Tuning a minibinder against an Rrf2 family regulator

The starting design is a helical minibinder of 86 residues that rests against a mostly helical patch of its target, a putative Rrf2 family transcriptional regulator from Chitinophagaceae. Every structure and effect described here is computed rather than measured.

Target: MFSKTAEYGIKAMLYVARKSKGDARAGVKEIAAAIDAPMPFTAKILQELSRMDLIRSLKGPNGGFYLEGRDFRISIGRIVQALDGDKLFTGCALGLSECSASRPCPLHHEFVKIRQDISDTLNRSRIGDCSAALEQELTFLKH

Starting binder: SEFEDYLEEYRESDDQEQEDFEFVAEWMRDVVEAAGGDYEEARRRLHEKYGEEMDPAADIFFRARAAGYSLEEAGIIQFYFVVKNM

Co-folded model of the target and the binder:
């Protein structure tokens, strides 16, 4: 469903949100280990999230990445949009380049509803709420 | 060359970006050491764990090392390759 970039980005944001609730920050090395992702991909993704103002960073020995205040209300949908654009929400189910409302593929109308439900779910899912579920061990992040 | 272009971007980057590549080079060193110094075994392990998306990044690192670039330089090259192409 998600690209690897979006998958790693969601996992990174969840980990950082959890650490931030414990008043801790996380560096690139710690995040890569926690989400079991390649270091170069993790570094790139954190750079992109920071550029899009979805994650904060602080330099120095006690620094790292963190969330604060209203950052915990950032939706999973915003993270996906930042890393993959709207590809998940507007693409053709069959991969046809010219699929649209005016020139629909055979599955177009059925998948408009499915994509809307996906979008609504992702936009309702706040990073802070999802990280709380991890803290209660109701969900998992690693394979 | 492509490698020299990435190294020039590094020289023009700020201190924060330069810190990020250090972790990439260190990570790749650890990957190779875990594979017994064998680049093909390291490539195989990276593919097995992370899938084909990792293959181009592993490939450019090993090509840079084979071309005589240092561990740090190969890490820089890999990082900027990933930023630009992946």
């Amino acid at each position: 469903m998600f690209s690897k970039t979006a998958e790693y980005g969601i996992k990174a944001m969840l980990y950082v949100a959890r650490k931030s609730k414990g008043d801790a920050r996380a560096g690139v090395k710690e995040i890569a280990a926690a989400i079991d992702a390649p270091m170069p991909f993790t570094a790139k993704i954190l750079q992109e999230l920071s550029r899009m103002d979805l994650i904060r960073s602080l330099k120095g020995p006690n620094g790292g990445f963190y969330l604060e205040g209203r950052d915990f209300r950032i939706s999973i949908g915003r993270i996906v949009q930042a890393l993959d654009g709207d590809k998940l929400f507007t693409g053709c189910a069959l991969g046809l380049s010219e699929c649209s409302a005016s020139r629909p593929c055979p599955l177009h109308h059925e998948f408009v509803k499915i994509r809307q439900d996906i979008s609504d779910t992702l936009n309702r899912s706040r990073i802070g709420d999802c990280s709380a579920a991890l803290e209660q061990e109701l969900t998992f992040l690693k394979h | 060359s492509e490698f020299e272009d990435y190294l020039e971007e590094y020289r023009e980057s700020d201190d924060q970006e330069q810190e990020d590549f250090e972790f990439v080079a260190e990570w790749m060193r650890d990957v190779v050491e875990a594979a017994g110094g064998d680049y093909e075994e390291a490539r195989r392990r990276l593919h097995e764990k992370y899938g084909e998306e990792m293959d181009p990044a592993a490939d450019i690192f090993f090509r840079a090392r084979a071309a005589g670039y240092s561990l740090e330089e190969a890490g820089i090259i890999q990082f900027y390759f990933v930023v630009k192409n992946m």

The binder's second through fifth helices gather around the target's nonpolar P38, M39, P40 and F41, with salt bridges to target K29 and D36 nearby. Each mutant is made from, and compared with, the running best, initially this starting design. All replacements are in the binder.

In the binder, W27 lies against target P38, M39 and P40, and V82 against target P40, F41 and K44. Does W27E/V82I gain or lose predicted affinity?

Result: It loses a great deal, and no reliable bound arrangement emerges. Putting a charge against a nonpolar patch is a plausible cause, though V82I may contribute.

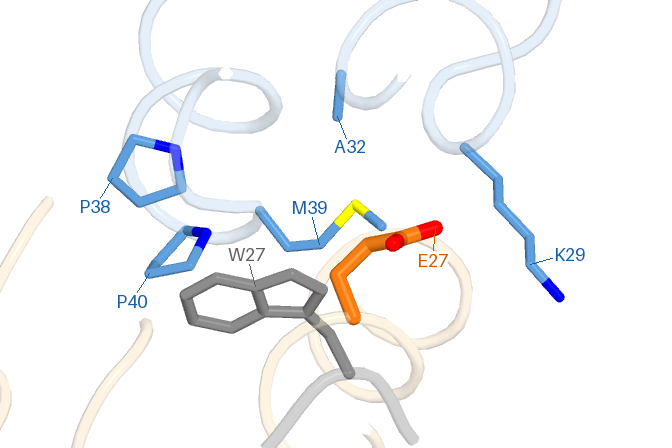
W27E laid onto the earlier pose near target P38, M39 and P40, with the old side chain gray, the new one orange and target residues blue. Only one of the repeated predictions is pictured each time, with dashes for its possible hydrogen bonds; a bond that most other predictions lack is treated as absent in the text.

Binder P56 makes no steady target contact, while V83 touches target K44. Is the predicted binding of P56A/V83L stronger or weaker?

Result: Neither; it is about equal, and the starting design stays. A56 remains off the interface and L83 still meets target K44, so leucine seems to do valine's job.

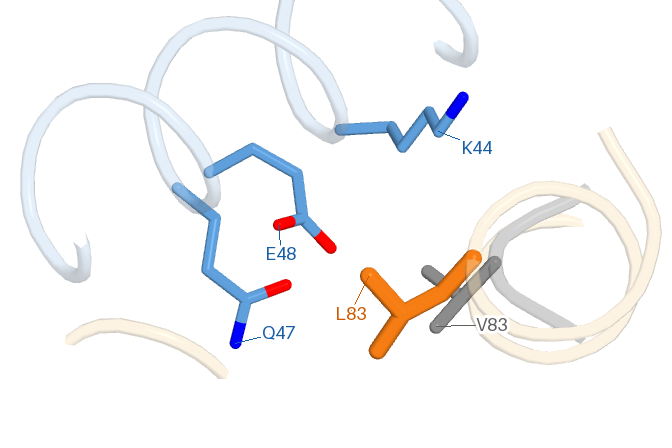
V83L beside target K44, Q47 and E48.

Binder E9, in the first helix, has no steady contact, and K49, in the third, forms a salt bridge with target D36. How is predicted binding affected by E9A/K49R?

Result: Positively, and this becomes the running best. R49 keeps the bridge, binder Y50 now also touches D36, and A9 makes no contact. Arginine's broad charged group may suit the aspartate better, but the replacements are not tested separately.

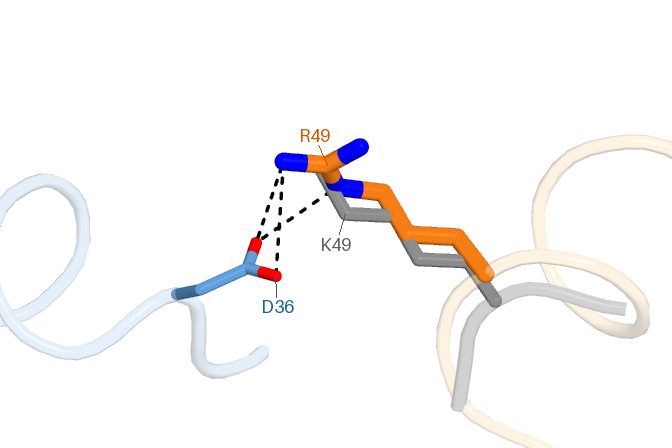
K49R beside target D36.

Binder V24 sits against target M39 and P40, and Q78 grazes P40. How does V24F/Q78V affect the computed favourability of binding?

Result: It goes down sharply, and the binder cannot be placed with confidence. Phenylalanine may be too bulky for valine's space, or the branched valine at 78 may suit its helix poorly.

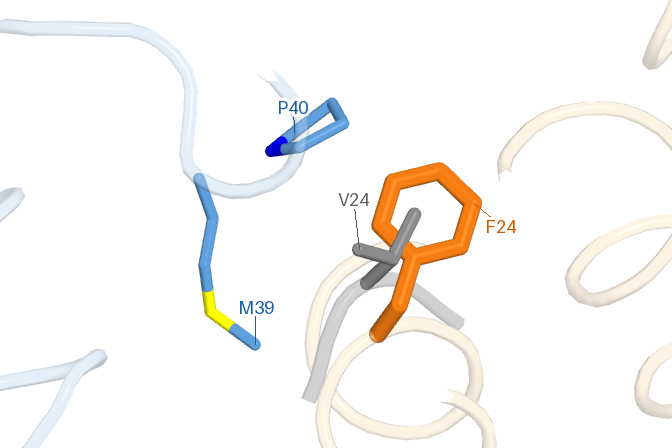
V24F beside target M39 and P40.

Binder F23 rests on target V28 and M39, with Q78 just reaching target P40. How would predicted binding shift with F23N/Q78M?

Result: It would probably not shift, and the mutant is not kept. N23 only brushes M39, while M78 settles against P40. Either a loss and a gain cancel, or neither contact matters much.

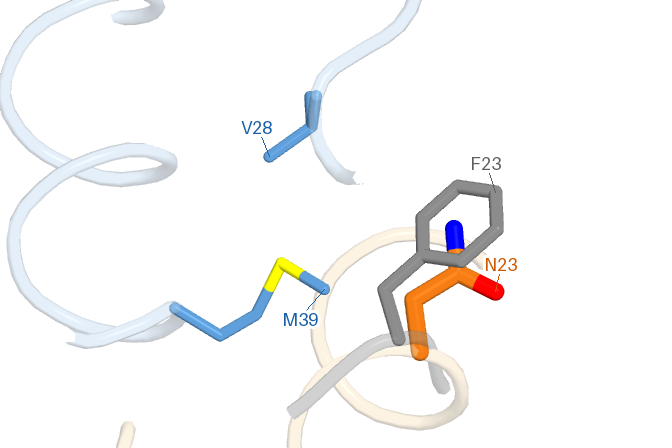
F23N beside target V28 and M39.

Binder Q16 has no steady contact in the running best, while W27 spans target P38, M39 and P40. Does Q16D/W27L gain or lose predicted affinity?

Result: It loses heavily, with no dependable pose. Leucine is nonpolar too, which suggests that tryptophan's size and flat face matter, although Q16D could share the blame.

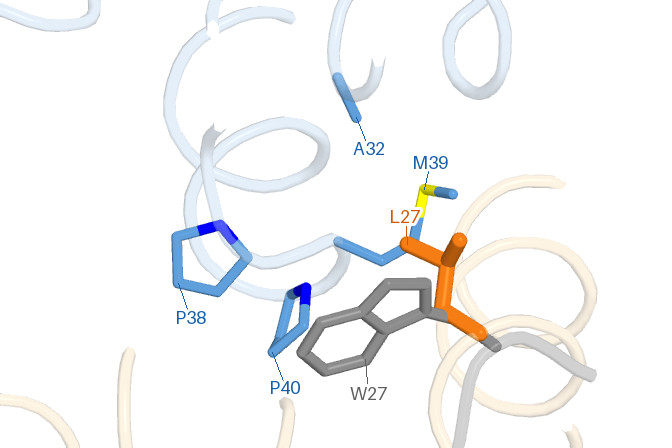
W27L laid onto the earlier pose near target A32, P38, M39 and P40.

Binder F23 touches target V28 and M39, and E53, in the fourth helix, leans on target K4. Is F23I/E53I predicted to bind more strongly or more weakly?

Result: Neither, so the running best stands. I23 keeps only M39, while I53 holds K4 and adds target F41. Packing gained at one position may offset packing lost at the other.

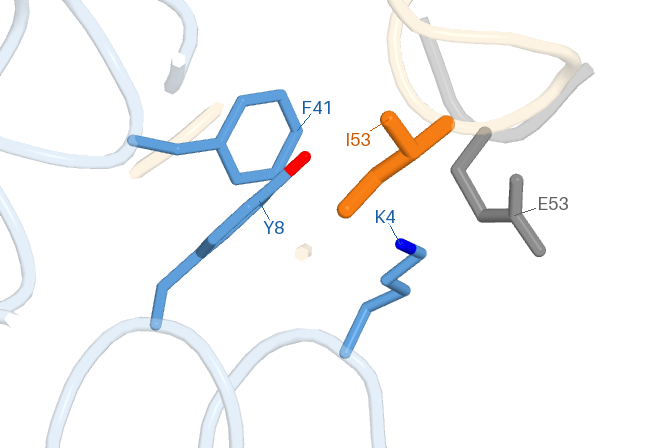
E53I beside target K4, Y8 and F41.

Binder D20 touches target A43 and hydrogen bonds to target Q47, while W27 covers target P38 through P40. What does D20M/W27Y do to predicted binding?

Result: It harms it greatly. M20 reaches target V28, A43 and F65 but gives up the hydrogen bond, and Y27 misses P38. The new nonpolar contacts apparently cannot make up for these losses.

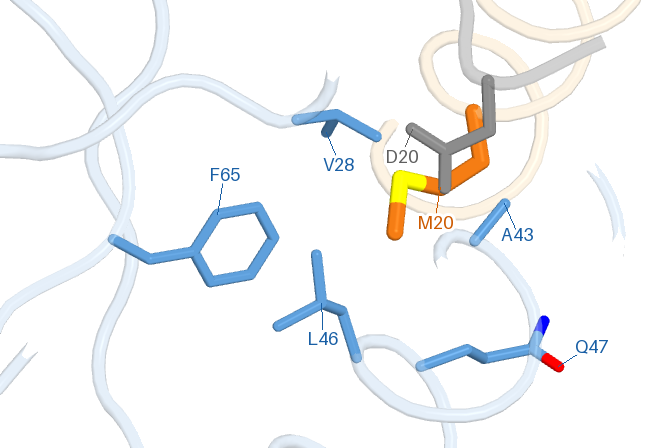
D20M among target V28, A43, Q47 and F65.

One helical turn apart, binder F23 meets target V28 and M39, and binder W27 meets target P38 through P40. How does F23V/W27E affect the computed favourability of binding?

Result: It falls steeply, leaving no trustworthy pose. W27E has now fared badly with different partners, which points toward the missing tryptophan.

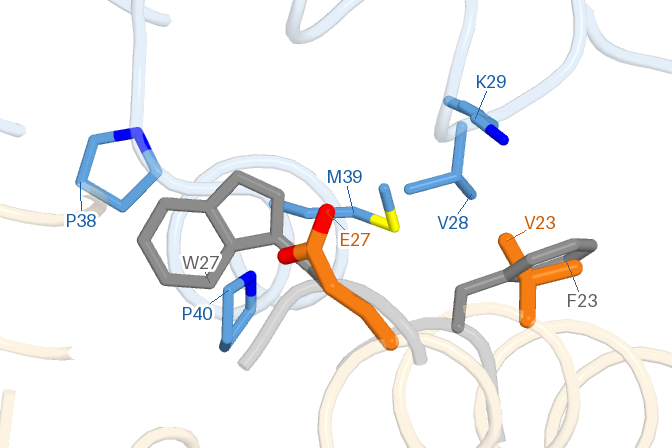
F23V/W27E near target V28, K29, P38, M39 and P40.

Binder M86, the last residue, touches target F41 and makes a backbone hydrogen bond to target K44; W27 lies over target P38 through P40. How would predicted binding shift with W27I/M86S?

Result: It would likely weaken greatly, and the binder's placement becomes uncertain. Both replacements shrink side chains, probably leaving too little to cover the nonpolar patch.

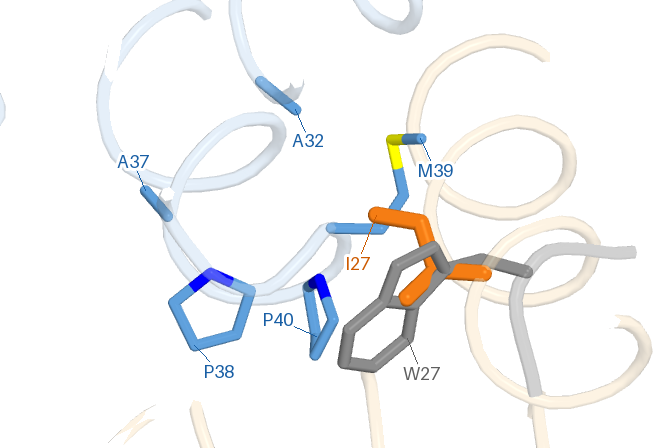
W27I laid onto the earlier pose near target A37, P38, M39 and P40.

Binder E53 rests against target K4, and V83 against target K44. Does E53M/V83L gain or lose predicted affinity?

Result: It gains, and both replacements are carried forward. M53 touches target K4, Y8 and F41, and L83 keeps K44. Binder Y50 adds a hydrogen bond to target D36, and binder M54 regains F41. Flexible methionine plausibly fits well against the aromatic rings. V83L appeared earlier in a neutral mutant, but a contribution here cannot be excluded.

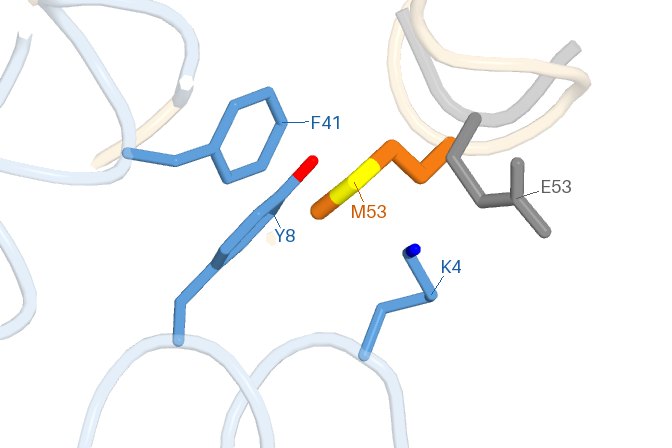
E53M beside target K4, Y8 and F41.

Binder F23 now touches target K29 and M39, and M53 touches target K4, Y8 and F41. Is the predicted binding of F23V/M53Q stronger or weaker?

Result: Weaker. V23 keeps its neighbours and adds target V28, but Q53 loses Y8, and binder Y50 loses its hydrogen bond. Polar glutamine probably suits the aromatic surface less well, though F23V may also cost something.

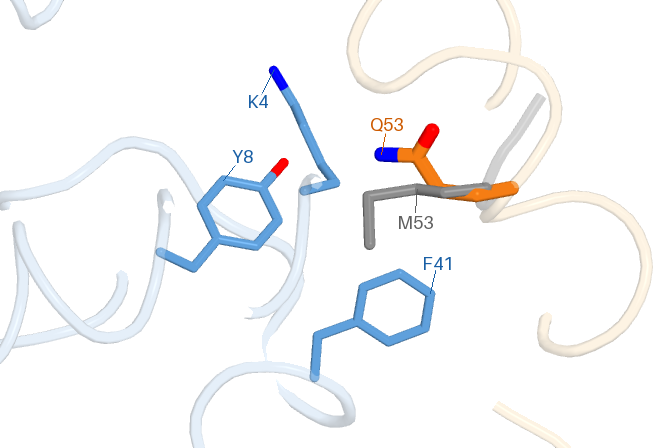
M53Q beside target K4, Y8 and F41.

Binder V24 contacts target M39 and P40, while M86 meets target F41 and K44. How is predicted binding affected by V24M/M86D?

Result: Negatively. M24 keeps only M39, and D86 leaves F41 and scarcely reaches K44. Binder V82 and N85 form backbone hydrogen bonds to K44, but these seem not to repay the lost nonpolar packing.

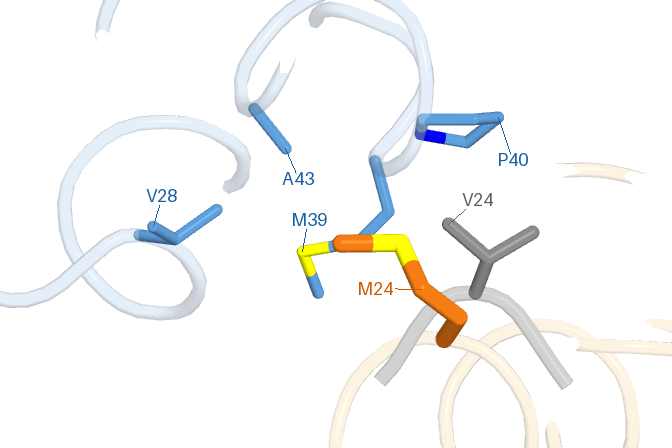
V24M near target V28, M39, P40 and A43.

In the binder's fifth helix, F79 covers target P40, A43 and K44, and V82 touches target P40 and F41. How does F79L/V82Y affect the computed favourability of binding?

Result: It drops a long way. L79 loses P40, and Y82 trades F41 for K44. Shrinking one side chain while enlarging its neighbour may spoil how this helix sits.

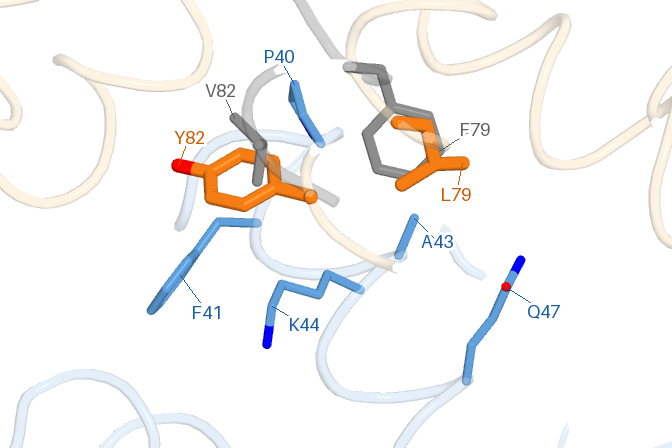
F79L/V82Y near target P40, F41, A43 and K44.

Binder E22 and Y39, in the second and third helices, make no steady target contact. How would predicted binding shift with E22R/Y39E?

Result: It would probably strengthen, and this mutant becomes the running best. Neither new side chain steadily touches the target, so the contacts do not explain the gain.

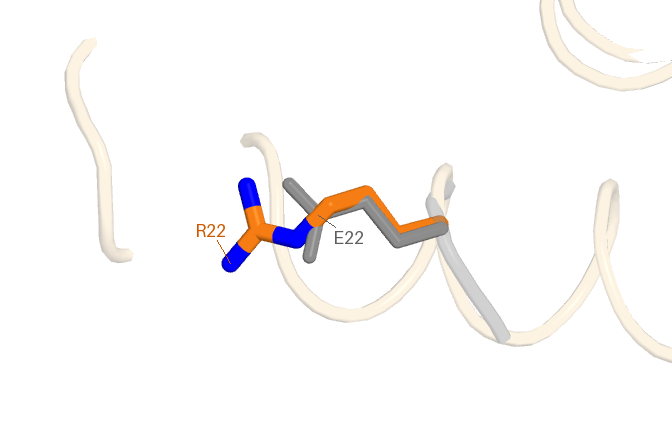
E22R, with no target residue close enough to draw.

Binder E26 forms a salt bridge with target K29, as R49 does with target D36. Does E26Y/R49D gain or lose predicted affinity?

Result: It loses affinity. Both bridges vanish, and neither new residue holds a contact. Charge matching is the likely issue: tyrosine is neutral, and aspartate would repel D36.

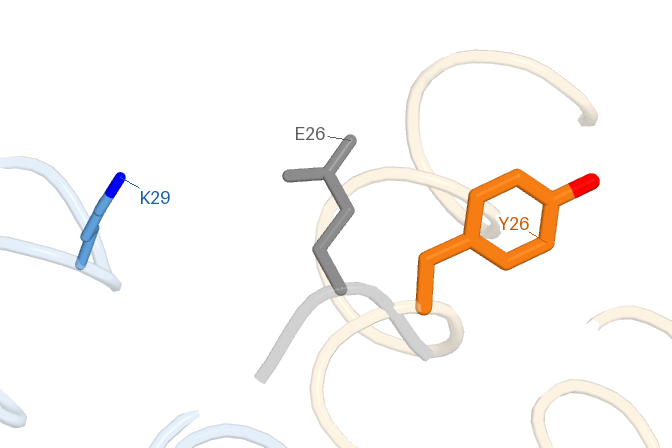
E26Y beside target K29.

Binder A57 sits against target F41, and F79 against target P40, A43 and K44. Is the predicted binding of A57D/F79Y stronger or weaker?

Result: Much weaker. D57 forms a salt bridge with K44, yet Y79 only skims P40. Both replacements bring polar groups into nonpolar packing, where shedding water may cost more than the bridge returns.

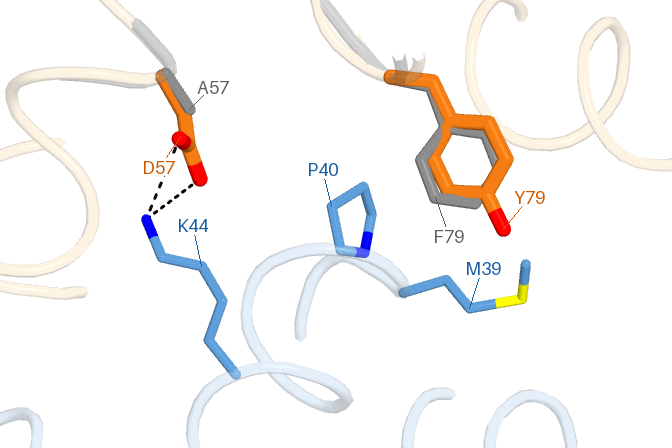
A57D/F79Y near target M39, P40 and K44, with the old binder laid onto the new pose.

Binder R49 pairs with target D36, and M53 lies against target K4, Y8 and F41. How is predicted binding affected by R49W/M53H?

Result: Very negatively, and no convincing pose remains. Tryptophan cannot make the salt bridge, and histidine is stiffer and more polar than methionine, so either or both could be responsible.

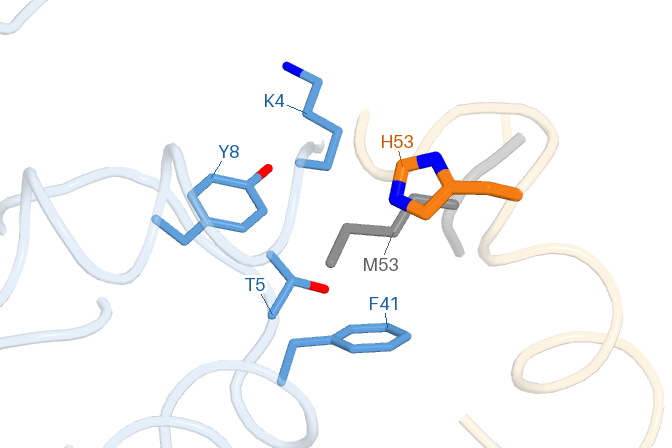
M53H laid onto the earlier pose near target K4, T5, Y8 and F41.

Binder F79 touches target P40, A43 and K44, and L83 also meets that lysine. How does F79M/L83I affect the computed favourability of binding?

Result: It goes down. M79 keeps the same neighbours, but I83 only grazes target K44 and Q47, and binder D20 loses its contacts with A43 and Q47. All these side chains at 79 and 83 are nonpolar, so shape probably makes the difference.

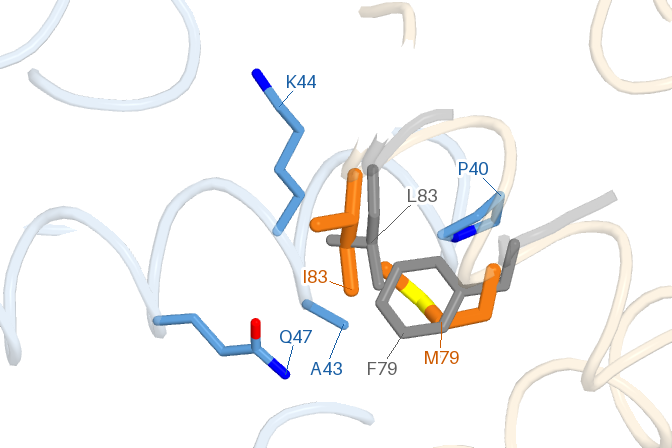
F79M/L83I near target P40, A43, K44 and Q47.

The overall best design carries E9A/E22R/Y39E/K49R/E53M/V83L. It is predicted to bind far better than the start, with a confidently modelled interface.

Final binder: SEFEDYLEAYRESDDQEQEDFRFVAEWMRDVVEAAGGDEEEARRRLHERYGEMMDPAADIFFRARAAGYSLEEAGIIQFYFVLKNM

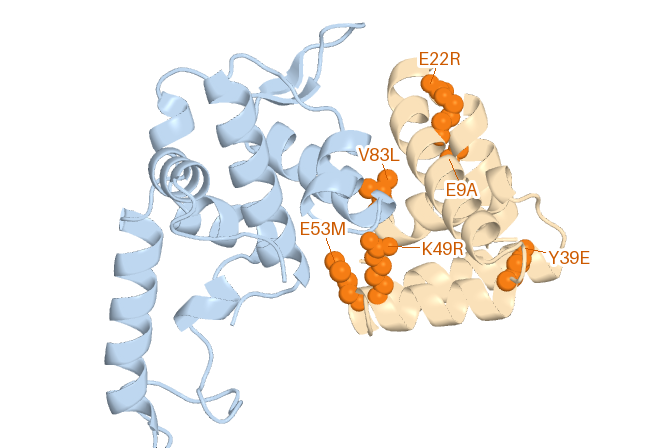
The final complex, with the target pale blue, the binder pale orange and side chains that differ from the start as orange spheres.

The predictions favour a close nonpolar fit around target P38 through F41. On the binder, that means tryptophan at 27, compact valines at 24 and 82, phenylalanine at 79 and a small alanine at 57, supported by Y50, M54 and M86. Methionine at 53 extends this surface to target Y8, and leucine at 83 lies against target K44. Around it, they favour matched polar partners: binder R49 with target D36, binder E26 with target K29, and binder D20 with target Q47. Binder position 23 appears more forgiving.

Because the replacements come in pairs, each preference is an inference. The most consistent warning is against replacing binder W27, since every mutant lacking it is predicted to be far worse. The predictions also disfavour extra bulk at 24 or 82, polar replacements at 53, 57, 79 or 86, and breaking the flanking salt bridges.